# Shaping a minibinder for GvpU

GvpU is a gas vesicle accessory protein from Acetobacter, and the sequence here may cover just one domain.

Target: MPEDKVFNNDEDFFLQNIVKLSNKFGVGFDITLLVSGVMVSGTLISGRDYYEGQGDVFLKLSKQEDSIEKTLGEFWKGFSAIYDAEENENITLEDVPAPAYIHLSNAQIVSGITITPQPPIAFWRGKISSVDGFFIGRVSPGAG

Starting 65-residue minibinder: MTAEEGAELLIKLLKTLLEKLKKIVSRNGEESPFLDFIIEVIERNISEVSKADDPEEREYYRNLI

Predicted structure:
């Protein structure tokens, strides 16, 4: 283990590396996070896909060329450039910076037996340090 | 991306956003206290990121995005 005494105990080591893999390679799968006493259930996506996707949501709301919605869409999409270097084949996984955020698509909040909203939240982001636990897979309605 | 490159990207995107928002407000001719506040916040953020001189401050701003 590299630098055994330098681990940030507030962040799940496996979750951090799962997110690094997603950010570098664009891989994803259904995941459920325990955050602030509720579960957030969705599909893991890369940070690039988050910024591009959320930007596209804003762009689709635009009714004219110089609208606020188009401006916000372009602003969001601009941040996808963060990940240009990480997708470079010359950079290995260990050279990818430790991520601070995890991104989901089609997110839903699970509290007791309630799963909301319907339809799911298109794009969601949260701090990895705020995740108390996780499991692979999506929470679904019991009869569904 | 280095912390310095991240800060530069953030400043670039904020400046572009600021210019486009100001153009929209001016073109519409309506006063909007909300948009005026947002423009002021963006101007402040550009100033604060531009003042970040040491690697730790630059890393902080990169980690916000």
């Amino acid at each position: 283990m590299p630098e055994d005494k330098v681990f940030n105990n507030d962040e799940d080591f496996f979750l951090q590396n799962i997110v690094k893999l997603s950010n570098k390679f664009g891989v994803g799968f259904d995941i459920t996070l325990l955050v602030s006493g509720v579960m957030v259930s969705g599909t893991l996506i890369s940070g690039r896909d988050y910024y591009e996707g959320q930007g596209d949501v804003f762009l689709k709301l635009s009714k004219q060329e110089d609208s606020i919605e188009k401006t916000l869409g372009e602003f969001w999409k601009g941040f996808s450039a963060i990940y240009d270097a990480e997708e470079n084949e010359n950079i290995t996984l260990e050279d990818v910076p430790a991520p601070a955020y995890i991104h989901l698509s089609n997110a839903q909040i699970v509290s007791g037996i309630t799963i909301t909203p319907q339809p799911p939240i298109a794009f969601w982001r949260g701090k990895i340090s705020s995740v108390d636990g996780f499991f692979i897979g999506r929470v679904s309605p019991g009869a569904g | 991306m280095t912390a310095e490159e991240g800060a530069e990207l953030l400043i670039k995107l904020l400046k572009t956003l600021l210019e486009k928002l100001k153009k929209i407000v001016s073109r519409n001719g309506e006063e909007s206290p909300f948009l005026d506040f947002i423009i002021e916040v963006i101007e402040r953020n550009i100033s604060e990121v531009s003042k970040a001189d040491d690697p730790e401050e630059r890393e902080y701003y990169r980690n916000l995005i």

The site centers on a helical, largely hydrophobic patch containing the target's Phe75, Phe79 and Ile82. The binder lays its first helix along it. Every structure and outcome here comes from a prediction model rather than the bench. Each variant is built on the template, the best design so far.

## 1. Leu9Val/Leu13Tyr/Leu17Met

The binder's Leu9 touches the target's Ala81, Leu13 covers Phe75, Gly78 and Phe79, and Leu17 meets Phe75. Given these mutations, the model expects greatly diminished binding. No reliable pose emerges, perhaps because three neighboring contacts change shape together.

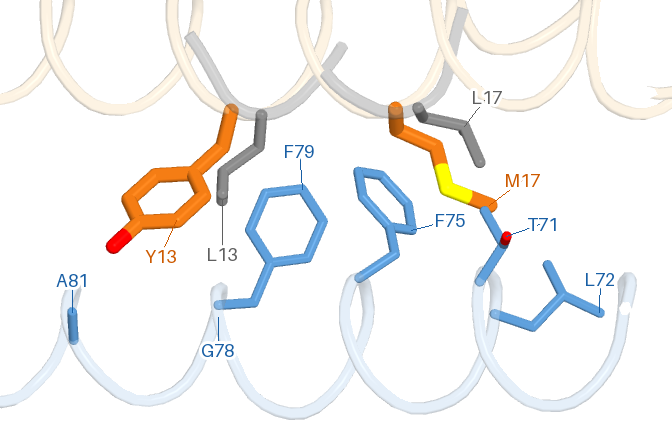
Leu13Tyr and Leu17Met near the target's Phe75 and Phe79, with old side chains gray, new ones orange and target residues blue. Here and below, any dashes link polar atoms that lie close in one sampled model; only those that persist from model to model count as bonds in the text.

## 2. Glu5Lys/Ile65Gln

Glu5 has no steady target contact, while Ile65 packs against Phe79 and Ile82 and hydrogen-bonds through its backbone to Tyr51 and Arg125. With both replaced, predicted engagement improves, and this becomes the template.

Lys5 stays clear, but Gln65 forms a backbone hydrogen bond with the target's Tyr101. The binder's Tyr61 gains Pro97, and its Arg62 gains Ala100 and a salt bridge to Glu11. A polar terminus may let the tail settle differently, though neither mutation is tested alone.

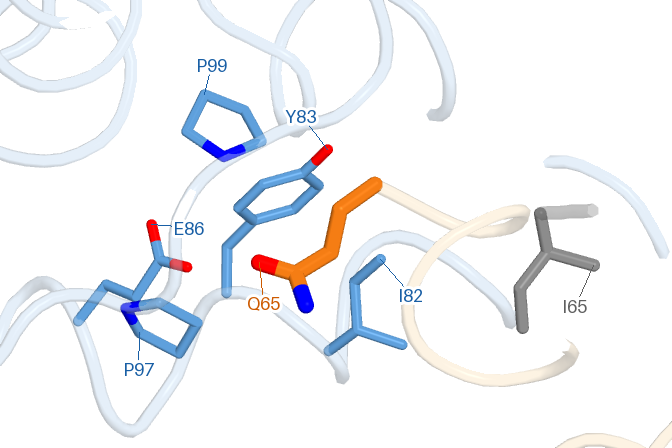
Ile65Gln near the target's Ile82, Tyr83 and Pro99, with the old binder laid onto the new pose.

## 3. Leu10Lys/Arg58Val

Leu10 rests on the target's Phe79, and Arg58 makes no lasting contact. The predicted interaction suffers badly, with no dependable pose. Burying lysine's charge against Phe79 is probably costly, but Arg58Val may contribute.

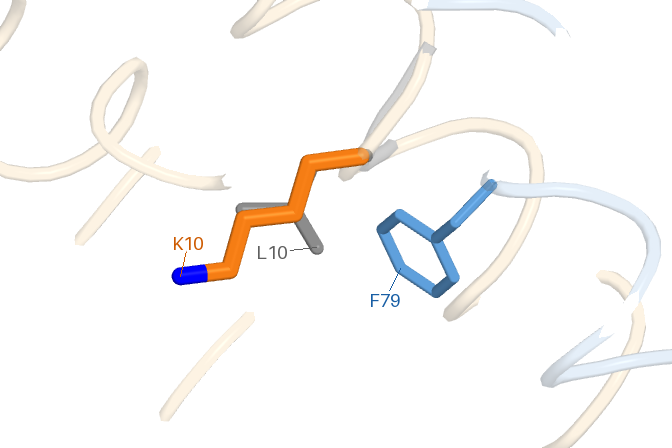
Leu10Lys beside the target's Phe79.

## 4. Leu10Val/Leu35Phe

Leu10 meets the target's Phe79, and Leu35, on the second helix, meets Ile68. The thing to know about this pair is that it weakens predicted binding. Both replacements only graze their partners, and Arg62 loses its salt bridge. Valine is probably too short to pack well here.

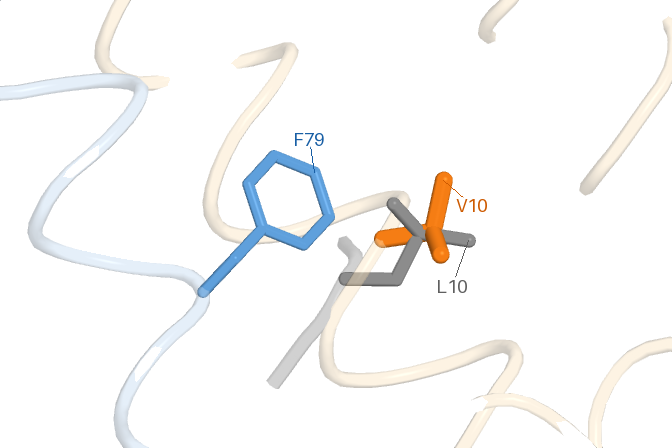
Leu10Val beside the target's Phe79.

## 5. Leu13Asn/Ile24Leu

Leu13 spans the target's Phe75, Gly78 and Phe79, while Ile24 touches Asp66, Ser67 and Ile68. Given these mutations, the model expects far poorer binding and finds no convincing pose. Polar asparagine likely suits the aromatic patch poorly, though its effect is not isolated.

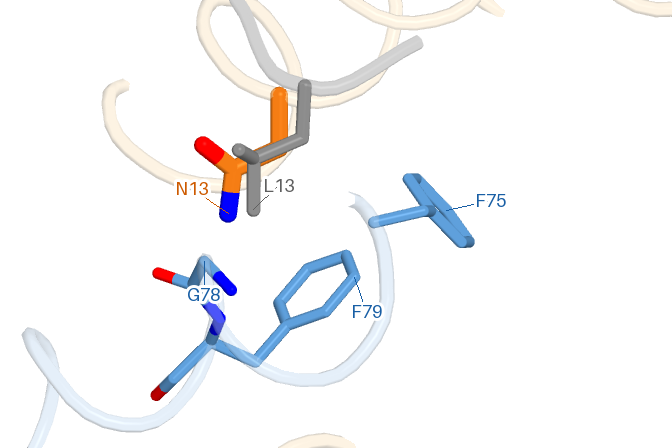
Leu13Asn against the target's Phe75, Gly78 and Phe79.

## 6. Asn63Glu/Leu64Asp

In the template, Asn63's backbone bonds to the target's Arg125, and Leu64 holds Ile65's former contacts with Tyr51, Phe79 and Ile82. With two acids in place, predicted engagement is much worse. The pose becomes uncertain, plausibly because aspartate brings charge onto a hydrophobic surface.

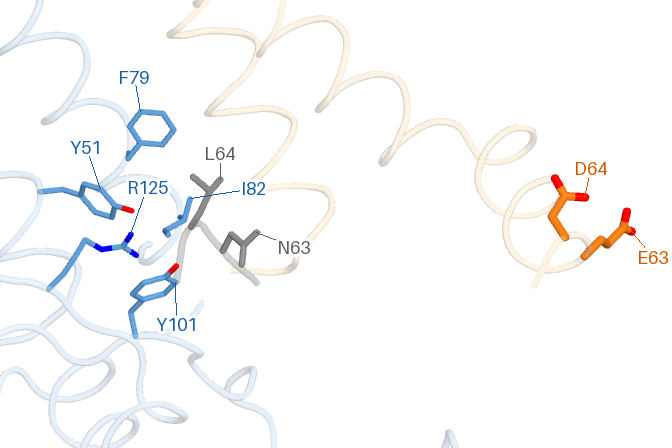
Asn63Glu and Leu64Asp near the target's Phe79, Ile82 and Arg125, laid onto the earlier design's pose.

## 7. Leu17Phe/Leu35Tyr/Ile42Thr

Leu17 touches the target's Phe75, Leu35 touches Ile68, and Ile42 has no regular partner there. The modelled interaction benefits, and all three mutations carry forward.

Phe17 reaches Thr71 and Leu72 as well as Phe75, Tyr35 keeps Ile68, and Thr42 stays off the interface. The binder's Tyr61 also gains Ile82. The broader ring at 17 may fill spare room, although credit belongs to the trio.

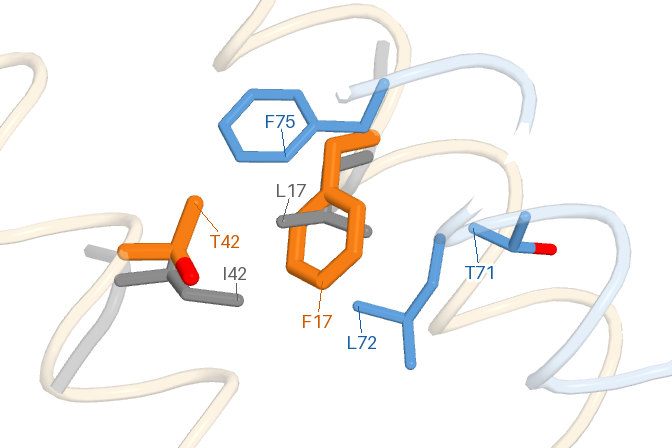
Leu17Phe and Ile42Thr, with the target's Thr71, Leu72 and Phe75.

## 8. Lys23Arg/Ser26Ala/Arg58Val

None of these binder residues touches the target steadily. Changing them weakens predicted binding sharply. The replacements make no contacts either, yet Tyr61 loses Ile82 and Pro97, and Arg62 loses Ala100. Local contacts do not explain this, though Arg58Val also appears in variant 3.

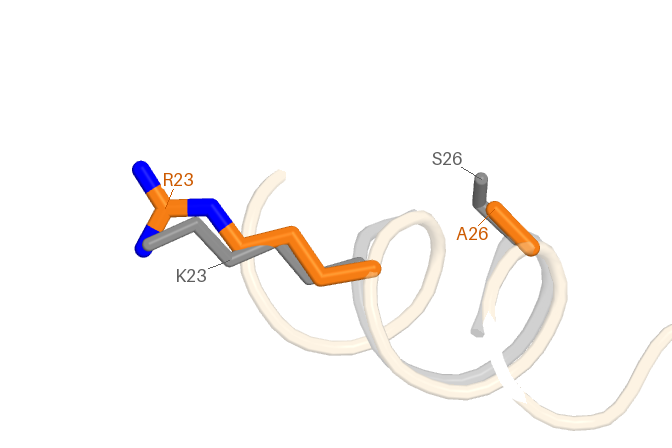
Lys23Arg and Ser26Ala, with no target residue close enough to draw.

## 9. Leu14Val/Arg62Leu

Leu14 packs against the target's Phe75. Arg62 pairs with Glu11, bonds to Ala98's backbone and touches Ala100. Given these mutations, the model expects greatly reduced binding.

Val14 keeps Phe75, but Leu62 holds nothing, and neighboring Tyr61 lets go too. Losing arginine's reach and charge is the likelier cause.

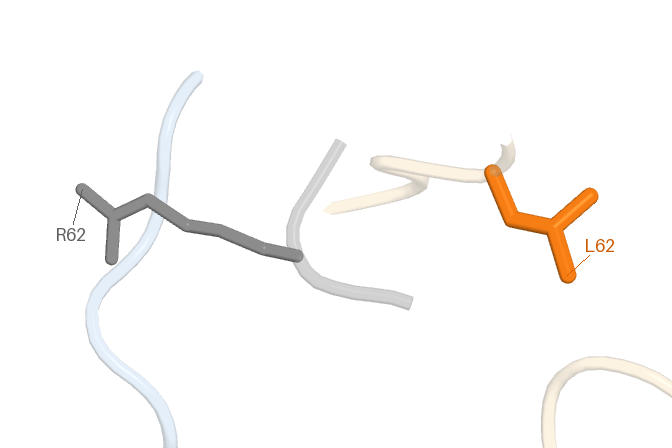
Arg62Leu, with the old binder laid onto the new pose and no target residue close enough to draw.

## 10. Ile24Leu/Asn63Phe/Leu64Met

Ile24 touches the target's Asp66 and Ser67, Asn63 bonds to Arg125, and Leu64 engages Tyr51, Phe79 and Ile82. With all three changed, predicted engagement is far worse.

Leu24 adds Ile68 and Met64 keeps leucine's contacts, but Phe63 merely brushes Tyr101 and Arg125. Gln65 also loses its Tyr101 bond, suggesting a displaced tail.

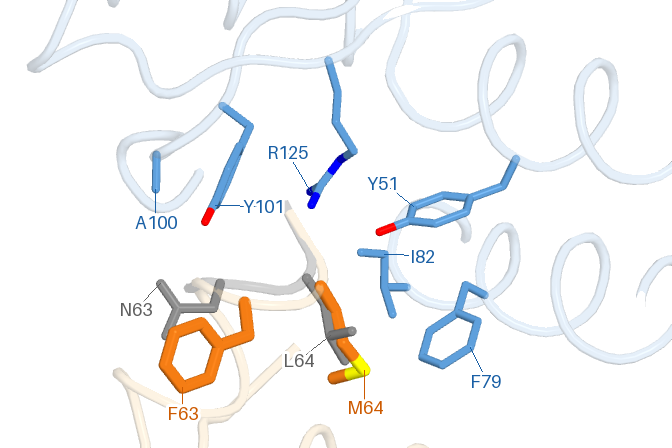
Asn63Phe and Leu64Met near the target's Phe79, Tyr101 and Arg125.

## 11. Leu13Lys/Arg44Glu/Gln65Ile

Leu13 covers the target's aromatic patch, Arg44 has no steady contact, and Gln65 touches Ile82, Tyr83 and Pro99 while bonding to Tyr101. The computed interaction suffers severely, leaving no trustworthy pose. Charge at 13 and the reversal of an inherited mutation at 65 could both matter.

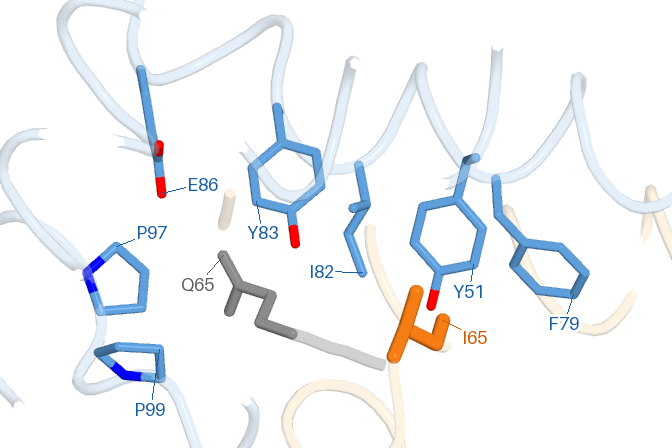
Gln65Ile near the target's Ile82, Tyr83 and Pro99, laid onto the earlier design's pose.

## 12. Leu13Phe/Lys20Tyr/Asn63Arg

Leu13 lies over the target's Gly78 and flanking phenylalanines, Lys20 forms a salt bridge with Glu74, and Asn63 bonds to Arg125. This combination greatly weakens predicted binding, and the model cannot place the binder reliably. Tyrosine cannot keep the salt bridge, and position 13 may need leucine's shape as well as its hydrophobicity.

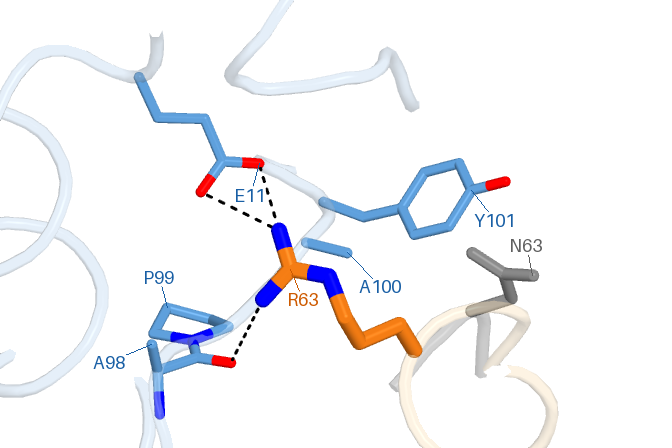
Asn63Arg near the target's Glu11, Ala100 and Tyr101.

## 13. Leu10Phe/Leu14Met

These leucines meet the target's Phe79 and Phe75, respectively. Given the swaps, the model expects much poorer binding. Both contacts survive, but the binder's Tyr35 and Tyr61 lose their grip. Altered packing may shift the whole binder.

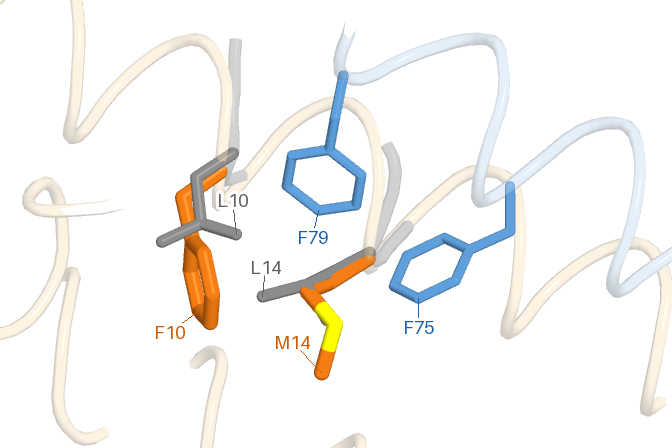
Leu10Phe and Leu14Met beside the target's Phe75 and Phe79.

## 14. Leu9Trp/Arg27Asp/Leu64Val

Leu9 touches the target's Ala81 and Ile82, Arg27 pairs with Asp66, and Leu64 sits against Phe79 and Ile82. With these replaced, predicted engagement falls steeply and no clear pose remains. Tryptophan's bulk, repulsion between aspartates and valine's shorter reach are all plausible causes.

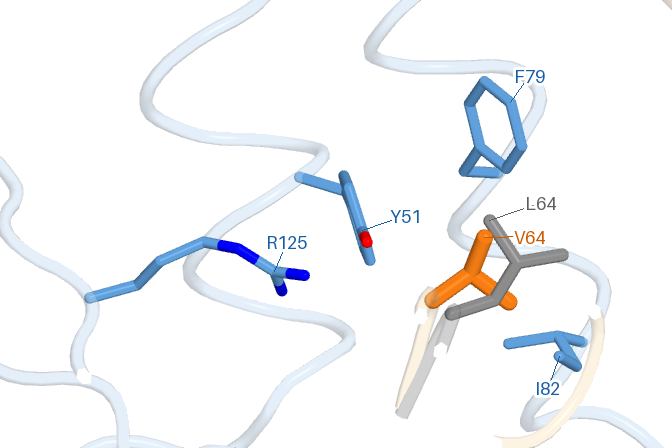
Leu64Val near the target's Tyr51, Phe79, Ile82 and Arg125.

## 15. Gly6Ala/Lys15Glu/Phe37Ala

None of the three holds a steady target contact. The predicted interaction benefits, making this the new template.

Ala6 just grazes the target's Ile82, while Glu15 and Ala37 stay clear. Elsewhere, the binder's Ile24 regains Ile68, Tyr61 adds Val96 and Arg62 adds Pro97. Alanine may steady the first helix better than glycine, but the cause is unresolved.

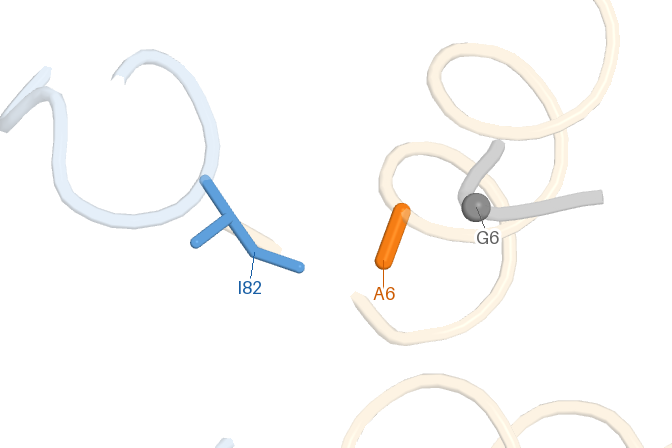
Gly6Ala beside the target's Ile82.

## 16. Glu31Lys/Pro33Glu

Glu31, in a binder loop, and Pro33, early in the second helix, lack steady target contacts. Mutating them weakens predicted binding, so the template stands.

Neither replacement engages the target, but Tyr35 loses Ile68, Tyr61 loses Ile82 and Arg62 loses Pro97. The effect seems indirect, perhaps through a shifted second helix.

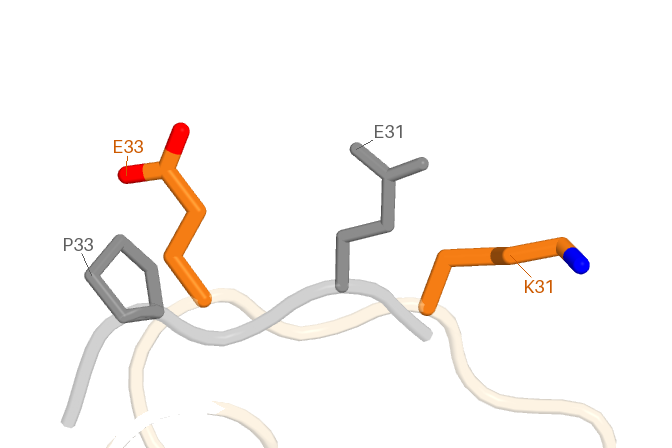
Glu31Lys and Pro33Glu, with no target residue close enough to draw.

## What GvpU wants from a binder

The best design is variant 15, which also carries the mutations of variants 2 and 7. Its interface is modelled confidently, and its predicted binding is far better than the starting design's.

Final sequence: MTAEKAAELLIKLLETFLEKLKKIVSRNGEESPFYDAIIEVTERNISEVSKADDPEEREYYRNLQ

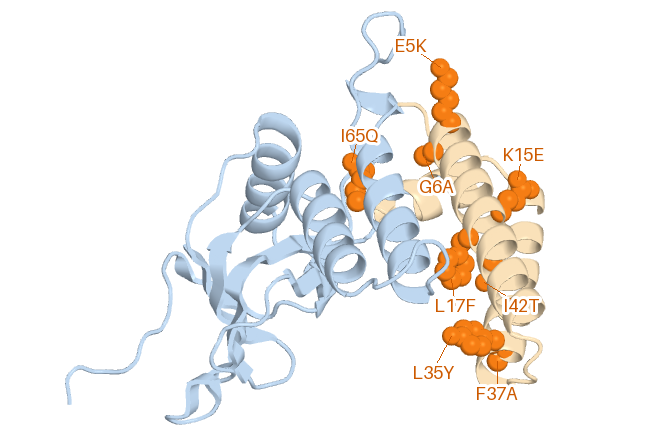
The final complex, with the target pale blue, the binder pale orange and side chains that differ from the start as orange spheres.

The predictions favor a hydrophobic first helix, with leucines at binder positions 9, 10, 13 and 14 and phenylalanine at 17 covering the target from Thr71 to Ile82. The binder's Lys20 and Arg27 supply positive charge for Glu74 and Asp66, while its Ile24 and Tyr35 pack against Ile68.

At the binder's tail, they favor aromatic Tyr61 against Val96 and Pro97, Arg62 reaching Glu11, Asn63 beside Tyr101 and Arg125, hydrophobic Leu64 on Phe79 and Ile82, and polar Gln65 bonding to Pro97's backbone.

They disfavor polar or resized side chains at 10, 13 and 64, changes to Leu14, and loss of the salt bridges, although all these were tested in combinations. Even positions that never touch the target deserve care, since changing them moves predicted binding in both directions.